# Exploring a nanobody interface with a Paracoccus lysozyme inhibitor domain

The target is a C-type lysozyme inhibitor domain-containing protein from Paracoccus, and the binder is a 120-residue nanobody. All structures and binding outcomes here are computational estimates, with nothing measured in the lab.

Target sequence: MTRHAAPILPLLLALAAPALAQPMLSLPLAPDATMTSVTHDCDDGRQVAATYVTSGDDALALVTLEDGPRIFVNVIAASGARYVSGALEWWTKGDQVTFIDAMSDADPVTCTARP

Starting nanobody: DVQLVESGGGLVQPGGSLRLSCAASGDIKSVLWEGWYRQAPGKQRELVATINSKGITDYADSVKGRFTISRDNAKNTVYLQMNSLRPEDTAVYYCNAYVITSSGDHPDYWGQGTLVTVSS

Backbone model:
């Protein structure tokens, strides 16, 4: 008897619910909430799209990186807006962004928002 | 299980200097950023200075040019050098760190505060 028959049956059961192919999150936003999408040109040659969401005192940045979209959470800053996702930092000041991987030896990347 | 302990506060005359220290201990895999806050009596707490994982600093306008934040990675200690102190700098100063632990969690931590009094 082969291993192939048993694993296929559980996978078929998972596929029988195709509407659940990926989880989704619905967030109730405050009445003053904003959502703004911006494309950035980075010094390393990348173009990075970010969607900035604010809702009351909360803020997120949805940043599309090479391996897909990434959720960044706003944290406190003395100037501009700082967002973090794991070891990554996305720090906006005006139209400039400093992008950092705290676990990498690479230098910070500077990105500029398109008008 | 990360602890932050501030020290270096005290009484100083206007125009004087103090150096605050914030020693961190415990389960720190990486530091995302560290900062100093202060809270004067009857006022809201305000961010004073930050330093991130790459050593980039950020200062409140009220302290720019007078205060310097720095970090000694070997000692897991962040410093706030405060020069040209003014009476309005009187406050309890708190350090804060946003770190990554060995488990991958990244909680923030606060010290207990150290009092700085600037008066003649």
């Amino acid at each position: 008897m082969t291993r192939h028959a048993a694993p296929i049956l559980p996978l078929l059961l998972a596929l029988a619910a195709p509407a659940l192919a990926q989880p989704m999150l619905s967030l109730p936003l405050a009445p003053d909430a904003t959502m703004t999408s911006v494309t950035h040109d980075c010094d390393d040659g990348r173009q990075v799209a970010a969607t900035y969401v604010t809702s009351g005192d909360d803020a997120l940045a949805l940043v599309t990186l090479e391996d897909g979209p990434r959720i960044f959470v706003n944290v406190i800053a003395a100037s501009g807006a700082r967002y973090v996702s794991g070891a990554l930092e996305w720090w906006t000041k005006g139209d400039q962004v400093t992008f950092i991987d705290a676990m990498s030896d690479a230098d910070p990347v500077t990105c500029t928002a398109r008008p | 299980d990360v602890q932050l302990v501030e020290s270096g506060g005290g009484l100083v005359q206007p125009g004087g200097s103090l150096r605050l220290s914030c020693a961190a201990s415990g389960d720190i895999k990486s530091v995302l950023w560290e900062g100093w806050y202060r809270q004067a009596p009857g006022k809201q707490r305000e961010l004073v200075a930050t330093i991130n994982s790459k050593g980039i600093t950020d200062y409140a306008d009220s302290v720019k040019g007078r205060f310097t934040i720095s970090r000694d990675n070997a000692k897991n200690t962040v410093y706030l050098q405060m020069n040209s102190l003014r009476p309005e700098d009187t406050a309890v100063y708190y350090c804060n760190a946003y770190v990554i632990t060995s488990s991958g969690d990244h909680p923030d931590y606060w010290g207990q505060g150290t009092l700085v009094t600037v008066s003649s």

Residues are numbered sequentially along each chain, without an antibody numbering scheme.

The nanobody sits across the target's strands and neighboring loops, with CDR2 supplying the hydrogen bonds. Its D58 bonds to the target loop at A78 and S79, its T50 to target R82, and its K54 to the target backbone at D101, S104 and A106.

Other contacts are largely nonpolar. In CDR1, L32 rests on target A87, and W33 on target I76 and R82. Framework residues Y37 and L47 also meet I76, while Y98 and I100 of CDR3 touch target V84 and A87, respectively. This design is the initial reference, and any mutant that improves on the reference replaces it.

## D58R

Swapping aspartate for arginine at CDR2 position 58 sharply decreases predicted affinity. The aspartate hydrogen-bonds to the backbone of target A78 and S79 and to the S79 side chain, while lying against target W91. With arginine, the complex cannot be modelled reliably, so the new contacts are unknown. A long, positive hydrogen-bond donor is probably a poor replacement for a short, negative acceptor.

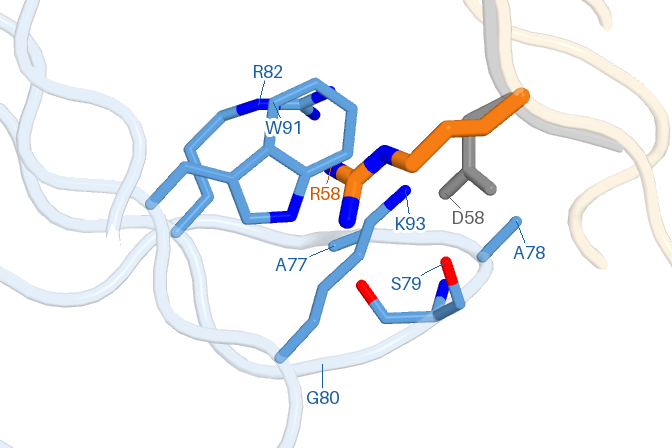
D58R is laid onto the reference pose near target A78, S79 and W91, with the old side chain gray, the new one orange and target residues blue. These views use one predicted model apiece and draw its polar contacts as dashes; the text goes by what most predictions agree on, which may be fewer bonds.

## D58F

With phenylalanine at the same position, the mutant is expected to be a much weaker binder, and its placement on the target is uncertain. An aromatic ring could in principle pair with target W91, but it is bulky and cannot reproduce the aspartate's hydrogen bonds to the loop.

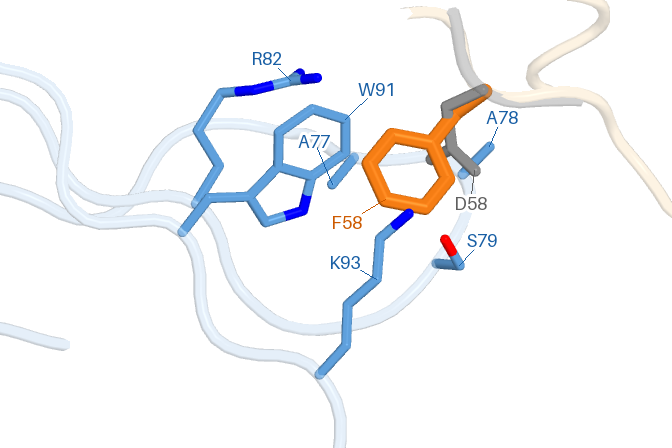
D58F is overlaid on the reference pose beside target A78, S79, R82 and W91.

## D58I

Isoleucine at position 58 also brings a large decrease in predicted affinity, again without a dependable model of the complex. It is closer to aspartate in size, which suggests that losing the polar bonds to target A78 and S79 matters beyond any added bulk. The starting design remains the reference.

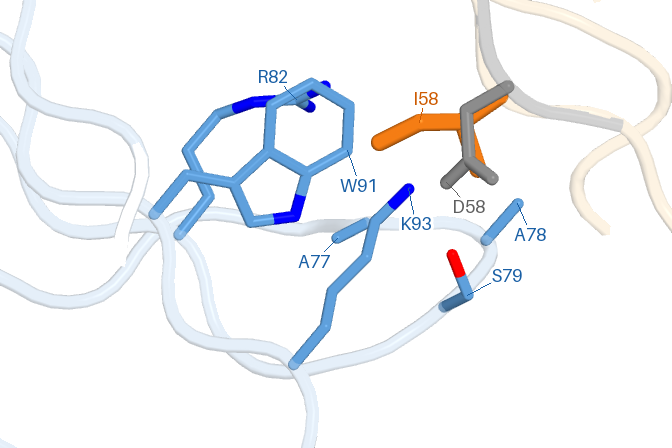
D58I is superimposed on the reference pose, with target A78, S79 and W91 nearby.

## E34M

Replacing glutamate with methionine at CDR1 position 34 increases predicted affinity. Neither side chain makes lasting contact with the target. Elsewhere, neighboring W33 picks up target V84, and binder D58 loses its packing against target S79 while keeping the hydrogen bonds.

These shifts do not clearly explain the gain. Methionine may suit the nanobody's own structure better than a charged residue does. E34M is carried forward into the new reference.

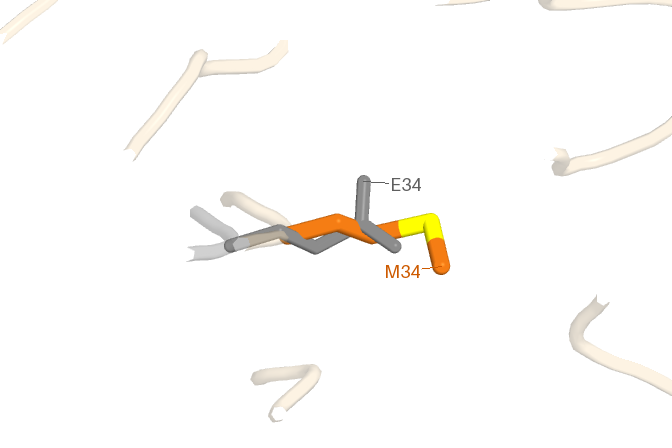
E34M is shown with no target residue close enough to be drawn.

## T50E

The CDR2 substitution T50E is expected to make a far weaker binder. Threonine hydrogen-bonds to target R82, whereas glutamate forms a salt bridge with it and also bonds to the backbone of target A78. Meanwhile, binder D58 loses its own bond to that backbone.

One reading is that two nearby carboxylates repel each other and compete for the same loop. An attractive new salt bridge can come at the expense of existing contacts. The reference keeps T50.

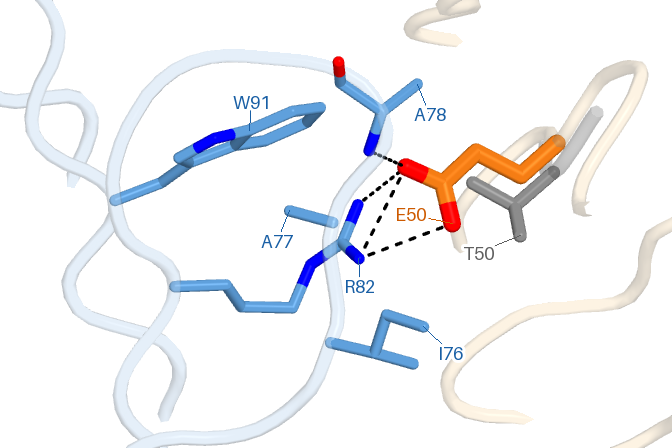
T50E appears with target I76, A77, A78, R82 and W91.

## W33I and I100V

Predicted affinity increases when W33I in CDR1 is combined with I100V in CDR3. In the reference, W33 spreads over target V75, R82, V84 and E89, while isoleucine touches only R82. Valine at binder position 100 keeps target A87 but gives up M103.

Other binder residues gain contacts: L32 with target V84, I56 with W91, and Y98 with V75. The smaller side chains may let the surrounding surface settle closer, though neither substitution can be credited separately. Both join E34M in the reference.

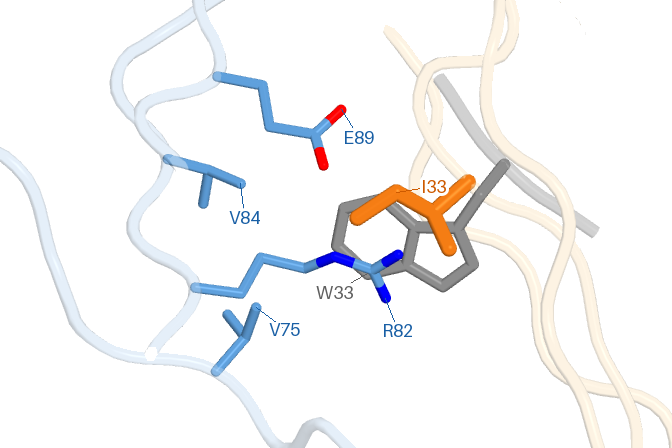
W33I is shown against target V75, R82, V84 and E89.

## L32F and T50F

Placing phenylalanine at both CDR1 position 32 and CDR2 position 50 greatly decreases predicted affinity. In the reference, L32 nestles among target V84, A87 and A102, and T50 bonds to target R82. The mutant has no trustworthy bound arrangement to compare. Crowding and the loss of threonine's hydroxyl are both plausible causes, and the pair is dropped.

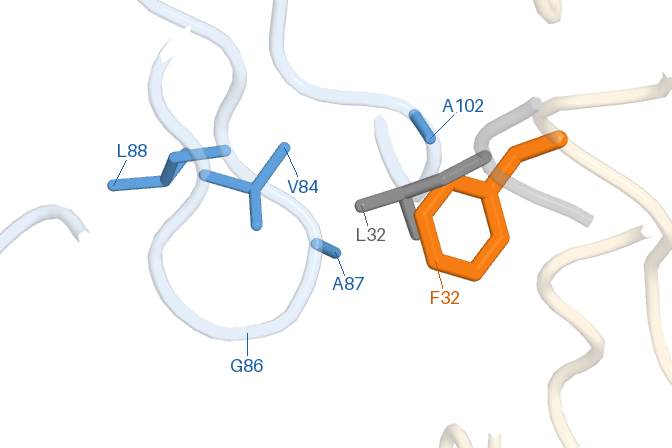
L32F is drawn with target V84, G86, A87, L88 and A102.

## I56M

Methionine in place of I56 in CDR2 leaves predicted affinity about where it was. It preserves the contact with target W91 and extends to T98. Binder I33 also gains target E89, and K54 bonds to the backbone of target D101. These additions bring no evident benefit, so the reference retains isoleucine.

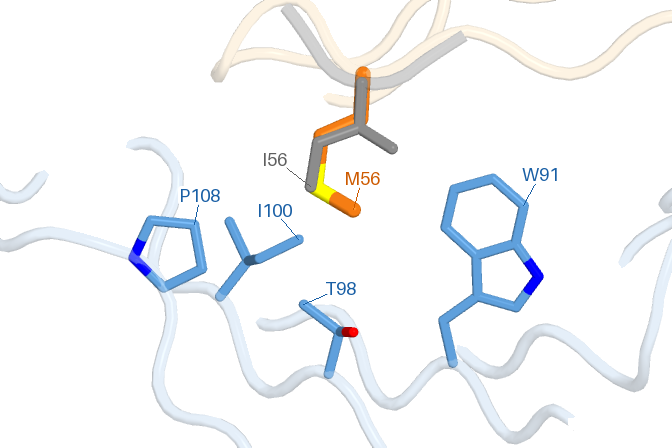
I56M is shown beside target W91, T98, I100 and P108.

## S30E and T50S

The mutant pairing S30E in CDR1 with T50S in CDR2 is expected to be a weaker binder. Glutamate at position 30 still touches target M103 but lacks serine's hydrogen bond to the A102 backbone. Serine at position 50 keeps the bond to target R82, without threonine's methyl group.

Contacts shift elsewhere too. Binder Y98 trades target V75 for a backbone bond to G86, for example, and L32 and S53 lose target V84 and A102, respectively. The cost cannot be assigned to either substitution, and neither is kept.

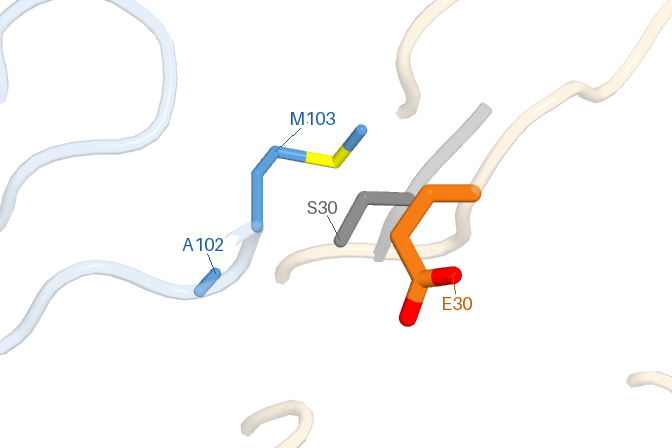
S30E appears next to target A102 and M103.

## I56L

With leucine at position 56, the nanobody is expected to bind about as well as the reference. Isoleucine rests against target W91, whereas leucine only grazes target W91, T98 and I100, and binder I33 gains target E89. Together with I56M, this suggests some freedom among medium-sized hydrophobic side chains. I56 stays.

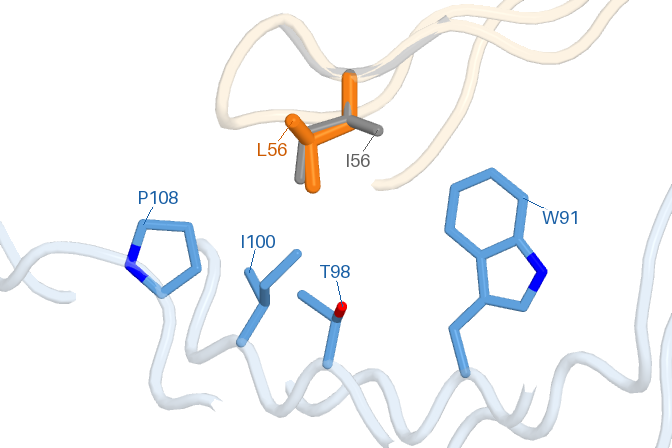
I56L is drawn near target W91, T98, I100 and P108.

## K29R

Exchanging lysine for arginine at CDR1 position 29 makes no appreciable difference to predicted affinity. Both long, positive side chains lean on target M103, and arginine's guanidinium group finds no new partner. The reference is unchanged.

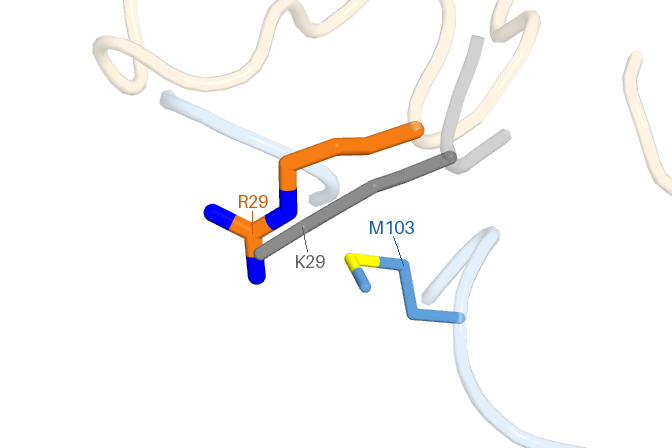
K29R is shown alongside target M103.

## T57P

Predicted affinity holds steady with proline at CDR2 position 57. Like threonine, it only brushes target W91, although binder N52 gains packing against target E89. The backbone appears to tolerate proline's rigid ring without profiting from it, and the substitution is left behind.

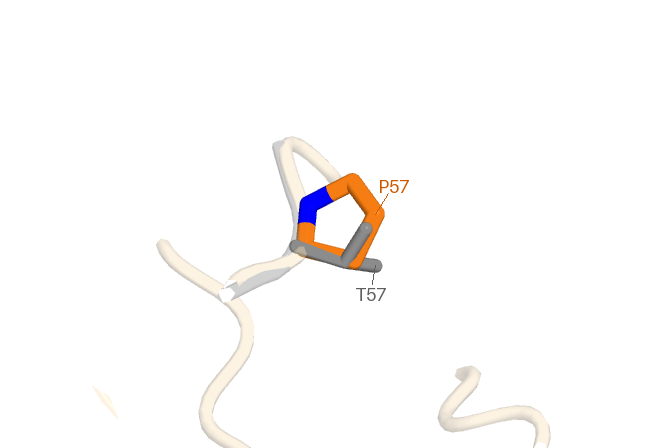
T57P appears with no target residue near enough to be drawn.

## S30A

Trimming serine to alanine at CDR1 position 30 is expected to give a stronger binder. Serine hydrogen-bonds to the backbone of target A102 and touches M103, while alanine simply sits against A102.

A hydroxyl must shed water to bond across an interface, so its net contribution can be small. A methyl group may be the better match for this nonpolar stretch of loop. S30A enters the reference alongside W33I, E34M and I100V.

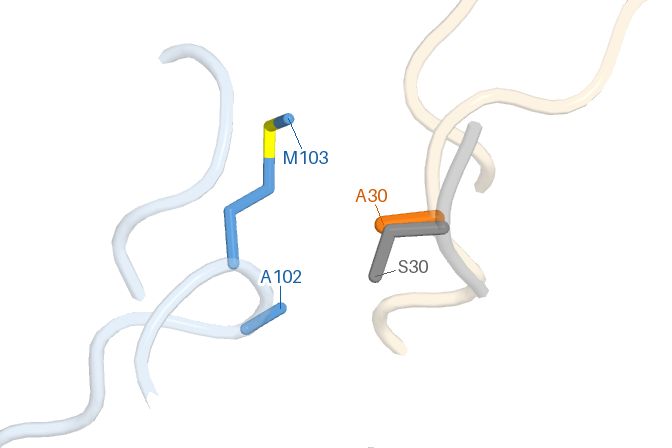
S30A is shown with target A102 and M103.

## L32F

On its own, L32F in CDR1 causes a steep decrease in predicted affinity. Leucine contacts target V84 and A87, and phenylalanine keeps both while adding G86 and A102. The extra contacts do not account for the loss, but a rigid ring may fit awkwardly against this turn in the target. The result suggests that L32F could have contributed to the earlier loss with T50F. Leucine stays.

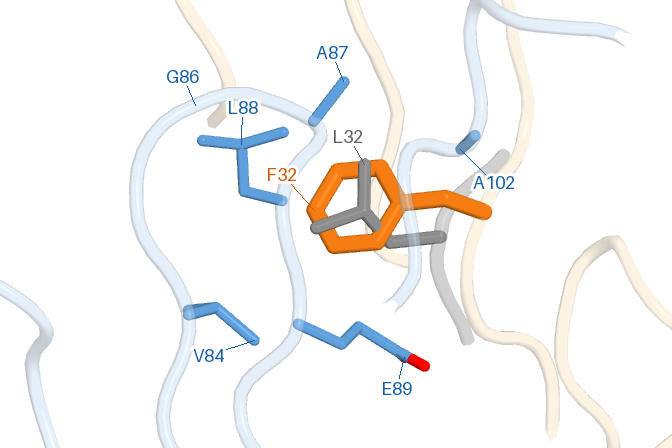
L32F is shown among target V84, G86, A87, E89 and A102.

## L32Q and S53M

Combining L32Q in CDR1 with S53M in CDR2 is expected to yield a much weaker binder. Glutamine keeps target A87 and bonds to the G86 backbone, but loses leucine's contact with V84. Methionine retains serine's contact with target A102 and adds M103.

Further along CDR2, K54 loses target P108, I56 moves from target W91 to I100, and D58 loses its bond to the S79 backbone. The pair may disturb how the whole loop sits, although their separate effects are unknown. Neither is adopted.

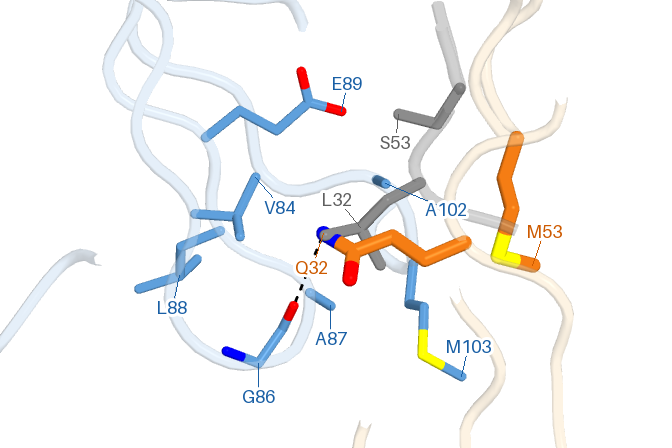
L32Q and S53M appear with target V84, G86, A87, A102 and M103.

## D58Q

Glutamine at CDR2 position 58 decreases predicted affinity. It preserves the hydrogen bonds to target A78 and S79, stays against W91 and adds A77. Binder L47 loses target A78, while A30 and L32 gain target M103 and G86, respectively.

The retained bonds may explain why the penalty is milder than those of arginine, phenylalanine and isoleucine in the starting design. Aspartate's charge or shorter reach still seems to matter, and the reference keeps it.

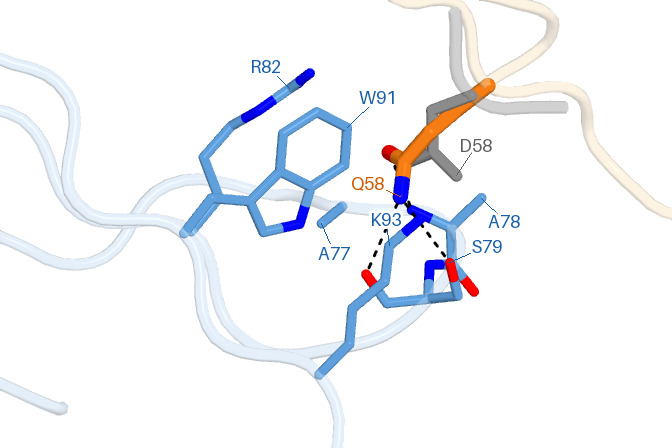
D58Q is drawn beside target A77, A78, S79 and W91.

## The final design

The best design carries S30A, W33I, E34M and I100V. It is expected to be a much stronger binder than the starting nanobody, and its interface is modelled with confidence.

Final sequence: DVQLVESGGGLVQPGGSLRLSCAASGDIKAVLIMGWYRQAPGKQRELVATINSKGITDYADSVKGRFTISRDNAKNTVYLQMNSLRPEDTAVYYCNAYVVTSSGDHPDYWGQGTLVTVSS

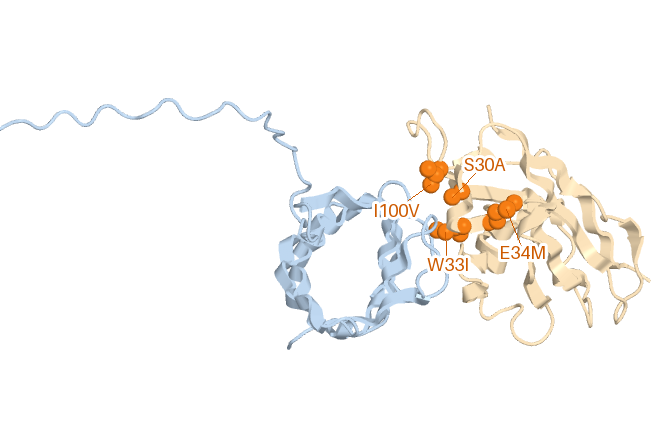
The whole final complex shows the target in pale blue and the binder in pale orange, with side chains that differ from the start as orange spheres.

## What this target wants from a binder

The predictions favor a precisely placed set of polar residues in CDR2. Aspartate is the best residue tried at position 58, where it holds the target loop at A78 and S79. Threonine at 50 offers target R82 a small, neutral partner. In the final model, binder N52 also bonds to target E89, and K54 to the backbone of target S104 and A106, although neither position was varied.

Around these, the predictions favor modest nonpolar side chains: alanine at 30 against target A102, leucine at 32 against V84 and A87, and, taken as a pair, isoleucine at 33 and valine at 100 against R82 and A87. Methionine is preferred to glutamate at 34, despite making no steady contact. Position 56, beside target W91, accepts isoleucine, leucine or methionine.

They argue against replacing D58, especially with a positive or hydrophobic residue, adding a second carboxylate at 50, or putting phenylalanine at 32. Extra contacts alone are a poor guide on this surface, where compact side chains that leave the CDR2 hydrogen bonds in place tend to give the best predicted affinity.